A binder at this site on threonylcarbamoyl-AMP synthase from Photorhabdus laumondii has to cover exposed hydrophobic side chains while accommodating the lysines, arginines and polar groups around them, which are costly to strip of water. Here the binder is a nanobody, and each mutant is compared with the parent sequence, the best design so far. All structures and binding changes are computational predictions, not experimental observations.

Target: MSNEASPAFESVLTALKAEKVIAYPTEAVFGLGCDPDSEKAVNELLILKKRPWQKGLILIADNYEQLQPYLDDKLLTEEQKKAMFACWPGPVTWVIPAKFSAPKWLTGQFATLAVRVSDHPLVKQLCTFYGKPLVSTSANLNGLEPCRTAEEVRQQFGDKLPILNGDVGGRKNPSEIRDALTGELYRQG

Starting nanobody: EVQLVESGGGLVQPGGSLTLSCAASGFTFSRYYMAWYRQAPGKKRELVAGISHYGLINYMDSVKGRFTISRDNAKNSVYLQMNSLRAEDTAVYYCATISISDIYSDNDELDPLWGQGTLVTVSS

Numbering is sequential along each chain, with no antibody scheme, and residues belong to the nanobody unless assigned to the target.

The first mutant changes isoleucine 103 to leucine and tyrosine 104 to valine in CDR3, and predicted binding is essentially unchanged. Leu103 still rests on target Phe110 but loses a backbone hydrogen bond to target Lys55. Val104 keeps target Ala114 and Ile177, giving up the tyrosine's reach to target Val95, Thr112 and Tyr186. New contacts elsewhere, including a hydrogen bond from His53 to target Asp179, may compensate. Neither replacement is kept.

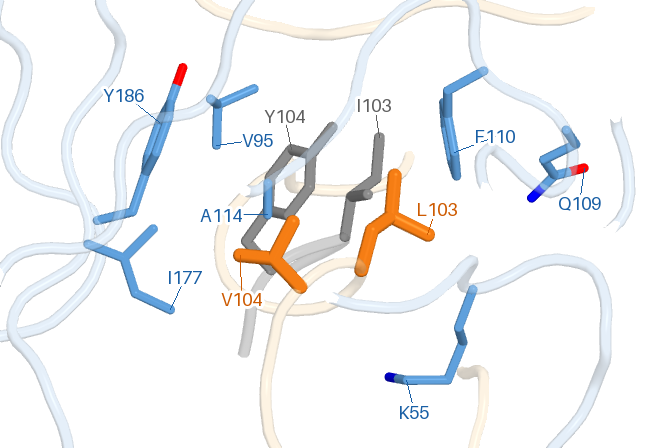
Isoleucine 103 to leucine and tyrosine 104 to valine, with old side chains gray, new ones orange, and target residues including Phe110 and Ile177 blue. Each close-up shows one of several predicted models, with close polar atoms joined by dashes; the description keeps to bonds found in a majority of the models.

With tyrosine 59 to tryptophan in CDR2 and glutamate 109 to glutamine in CDR3, the modelled interface improves. Position 59 loses its backbone hydrogen bond to target Lys104, whereas Gln109 bonds to the backbone of target Lys50, where the glutamate only grazed the surface. An amide can donate a hydrogen bond that a carboxylate cannot, a plausible explanation, although the replacements are not separated. Both enter the parent sequence.

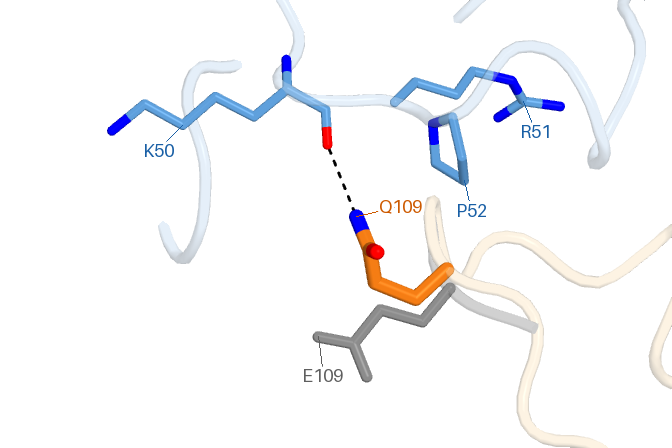
Glutamate 109 to glutamine beside target Lys50, Arg51 and Pro52.

Changing asparagine 58 to leucine in CDR2 and aspartate 108 to threonine in CDR3 reduces predicted binding. Leu58 touches target Lys104 and Gln109 but cannot reproduce the asparagine's hydrogen bonds. Thr108 trades salt bridges with target Lys49 and Arg51 for contact with target Asn142. Either polar loss could be responsible, and the mutant is dropped.

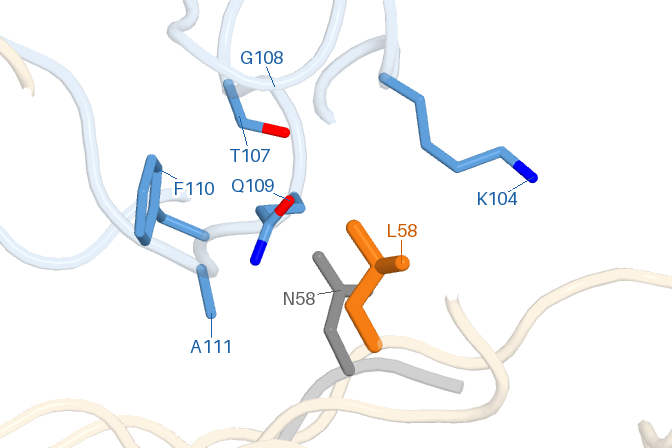
Asparagine 58 to leucine among target Lys104, Gln109 and Phe110.

Next come leucine 56 to valine in CDR2 and glutamine 109 to tyrosine, and the modelled interaction gets weaker. The shorter Val56 holds target Ala111 but no longer reaches target Pro97. Tyr109 gives up the side-chain bond to target Lys50, while its backbone bonds to target Lys55. The exchange appears unfavorable, and the parent sequence stands.

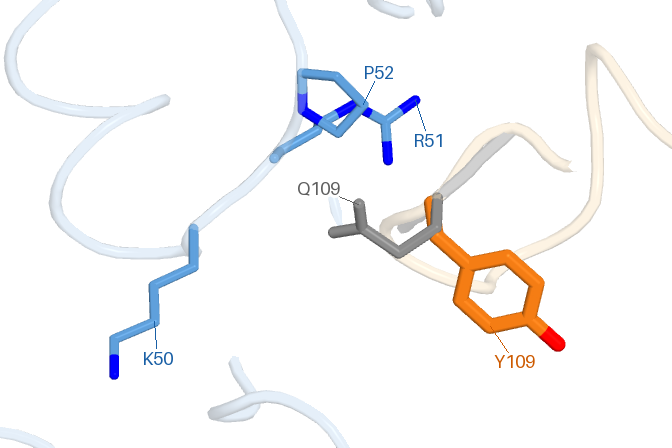
Glutamine 109 to tyrosine near target Lys50, Arg51 and Pro52.

When tyrosine 104 to isoleucine accompanies asparagine 107 to glutamate in CDR3, the modelled interface deteriorates sharply. Tyr104 had occupied a largely hydrophobic patch, and the Asn107 backbone had bonded to target Lys55. The mutant cannot be placed reliably, so there are no new contacts to interpret, and it is discarded. Since valine was tolerated at 104 earlier, losing the ring alone seems an insufficient explanation.

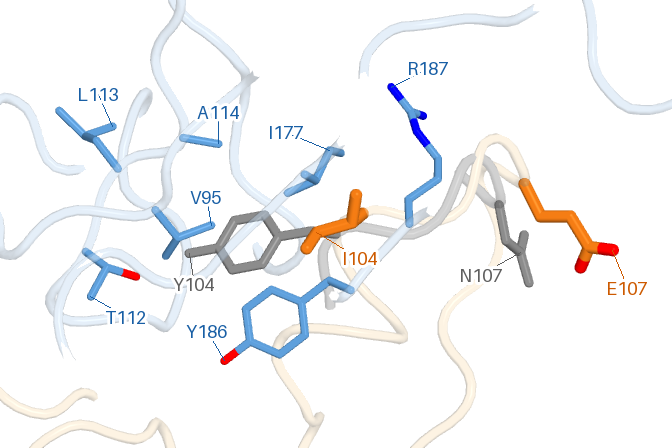
Tyrosine 104 to isoleucine and asparagine 107 to glutamate, with target Val95, Ile177 and Tyr186.

Serine 101 to glutamate and glutamine 109 to asparagine, both in CDR3, leave predicted binding about level. Glu101 keeps contact with target Tyr186 and adds target Arg187, while Asn109 loses the bond to target Lys50 and engages target Lys55 through its backbone. Gains and losses may cancel, and neither replacement is retained.

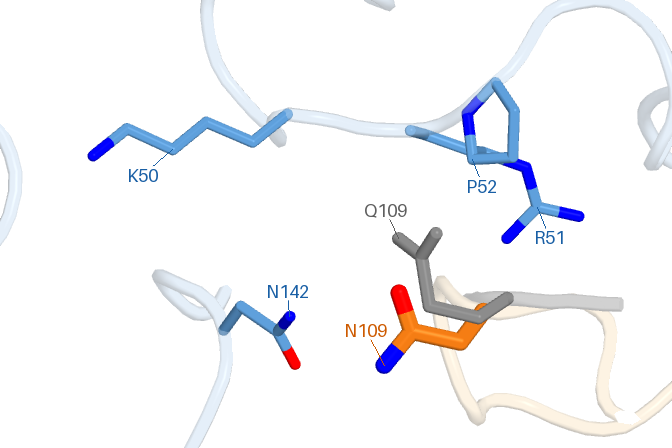
Glutamine 109 to asparagine alongside target Lys50, Arg51 and Asn142.

Pairing tyrosine 33 to asparagine in CDR1 with proline 112 to methionine in CDR3 makes the modelled interaction stronger. Asn33 stays against target Phe110 but surrenders the tyrosine's hydrogen bonds and packing with target Gln109. Met112 now lies against that glutamine, whereas the proline had no lasting contact, and framework Leu47 and Lys64 pick up target Trp53 and Phe100, respectively. Broader packing may outweigh the lost bonds. Both replacements are carried forward.

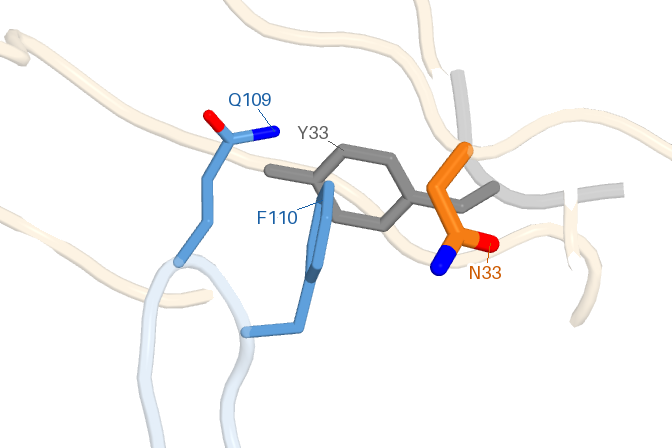
Tyrosine 33 to asparagine next to target Gln109 and Phe110.

For asparagine 33 to isoleucine with serine 105 to tryptophan in CDR3, predicted binding is probably reduced. Ile33 preserves contact with target Phe110. The serine's hydrogen bond to target Lys55 disappears, and the bulky indole merely brushes the surface, apparently offering little in return. The pair is set aside.

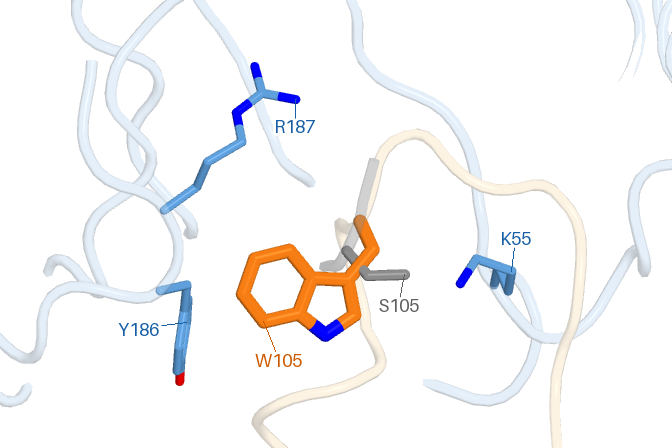
Serine 105 to tryptophan near target Lys55, Tyr186 and Arg187.

Isoleucine 57 to lysine in CDR2, together with aspartate 108 to tyrosine, greatly weakens the modelled interaction. Tyr108 hydrogen-bonds to target Lys49 and Asn140, but the salt bridges are gone. Position 57 remains peripheral. Both replacements make the nanobody more positive against a basic surface, which may explain the size of the loss. Neither is kept.

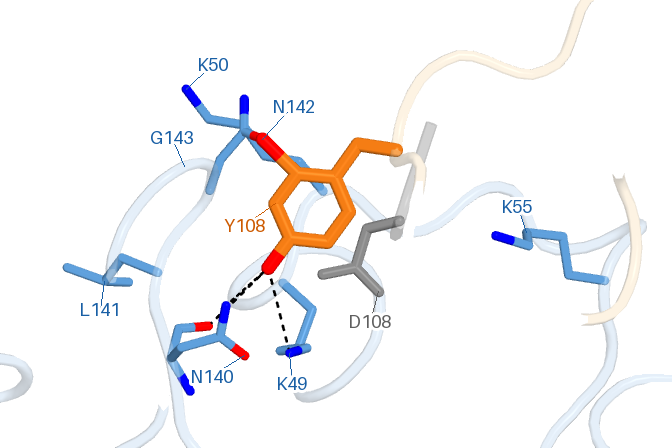
Aspartate 108 to tyrosine among target Lys49, Asn140 and Asn142.

Asparagine 33 to isoleucine returns with aspartate 108 to valine, and predicted binding hardly moves. Ile33 again meets target Phe110, while Val108 exchanges the salt bridges for contact with target Asn142. Those bridges therefore look dispensable in this setting, so their loss alone is unlikely to explain the threonine and tyrosine mutants. The parent sequence stays.

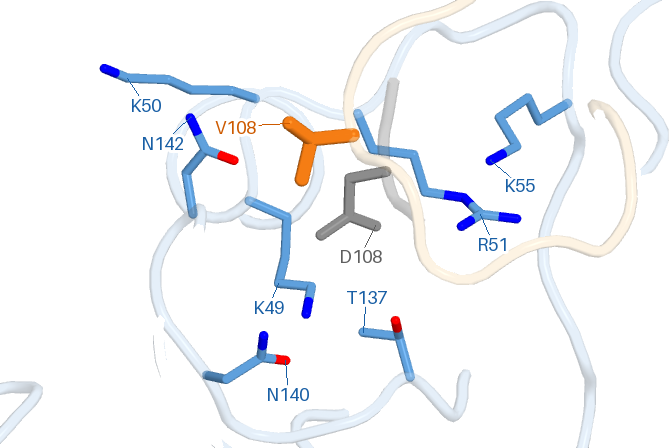
Aspartate 108 to valine with target Lys49, Arg51 and Asn142.

A single replacement in CDR1, methionine 34 to tyrosine, leaves the modelled interaction about as strong as before. Either side chain only skims target Phe110, consistent with a minor role in recognition, and methionine remains.

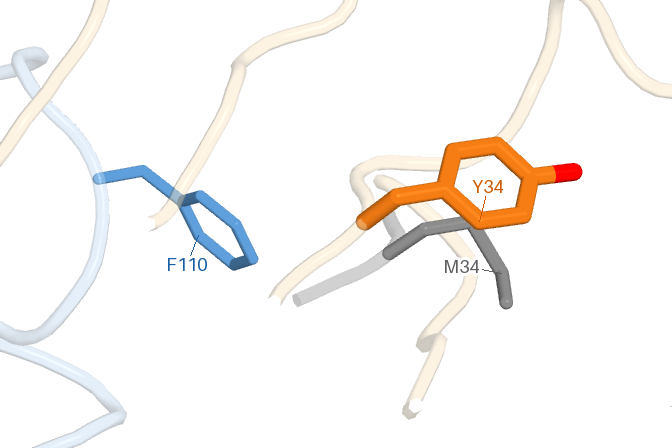
Methionine 34 to tyrosine near target Phe110.

On reverting asparagine 33 to tyrosine and tryptophan 59 to tyrosine, the modelled interface deteriorates. Tyr33 regains its bond to the backbone of target Gln109, and position 59 makes only glancing contact either way. Meanwhile, Asp102 and Ser105 lose their bonds to target Lys55. At least one of Asn33 and Trp59 thus seems useful, perhaps indirectly, and both stay.

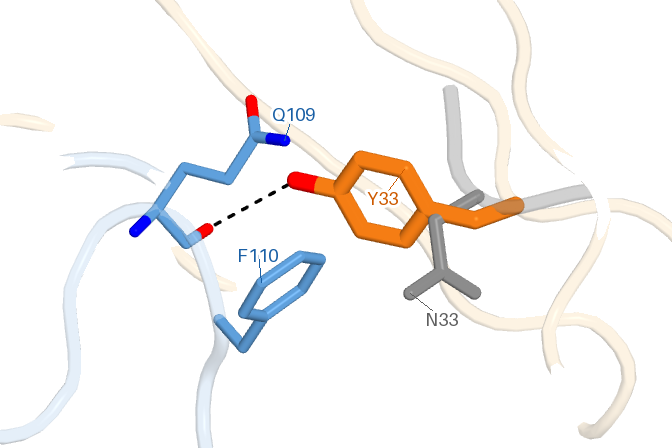
Asparagine 33 to tyrosine beside target Gln109 and Phe110.

With isoleucine 98 to valine alone, at the base of CDR3, predicted binding is greatly improved. Both side chains sit against target Phe110. Further along the loop, Gln109 recovers its bond to the backbone of target Lys50, and Leu110 leaves target Pro52. Trimming one carbon may let the loop settle better, although these modest contact changes do not explain so large an effect. Val98 is kept.

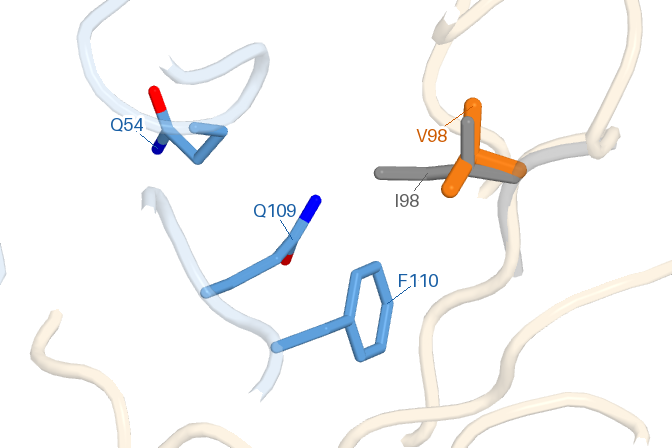
Isoleucine 98 to valine with target Gln54, Gln109 and Phe110.

Changing aspartate 102 to glutamate and asparagine 107 to serine in CDR3 makes little difference to predicted binding. Both positions still bond to target Lys55 through the backbone, which presumably explains their tolerance, although Gln109 loses its bond to target Lys50. Neither replacement is adopted.

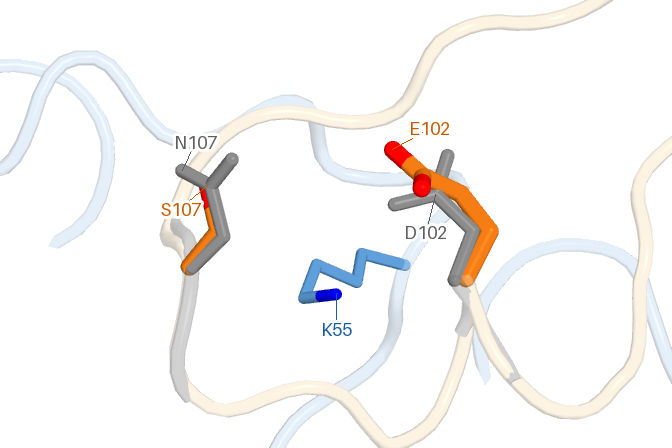
Aspartate 102 to glutamate and asparagine 107 to serine around target Lys55.

The best design overall carries Asn33, Trp59, Val98, Gln109 and Met112. Its interface is modelled with confidence, and its predicted binding is much improved over the start.

Final nanobody: EVQLVESGGGLVQPGGSLTLSCAASGFTFSRYNMAWYRQAPGKKRELVAGISHYGLINWMDSVKGRFTISRDNAKNSVYLQMNSLRAEDTAVYYCATVSISDIYSDNDQLDMLWGQGTLVTVSS

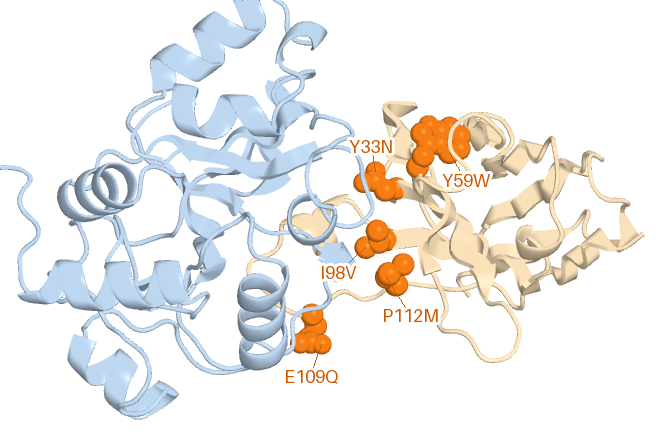
The final complex, with the target pale blue, the nanobody pale orange and side chains that differ from the start as orange spheres.

The predictions favor a binder that surrounds target Phe110 with modestly sized side chains, including Asn33, Ile103 and especially Val98, the only replacement shown to help on its own. Nonpolar packing extends through Leu56 on target Pro97 and Ala111, Tyr104 on target Val95 and Ile177, and Met112 on target Gln109. The favored polar contacts are amides at 58 and 109 that can reach the target backbone, and a CDR3 that holds target Lys55 through its main chain and Ser105. Asp106 and Asp108 complement the target's basic residues, though the charge at 108 is not always needed.

The warnings are less certain, since they come from paired replacements. The predictions argue against leucine at 58, shortening Leu56, aromatic bulk at 33, 105, 108 or 109, positive charge at 57, and combining Ile104 with Glu107.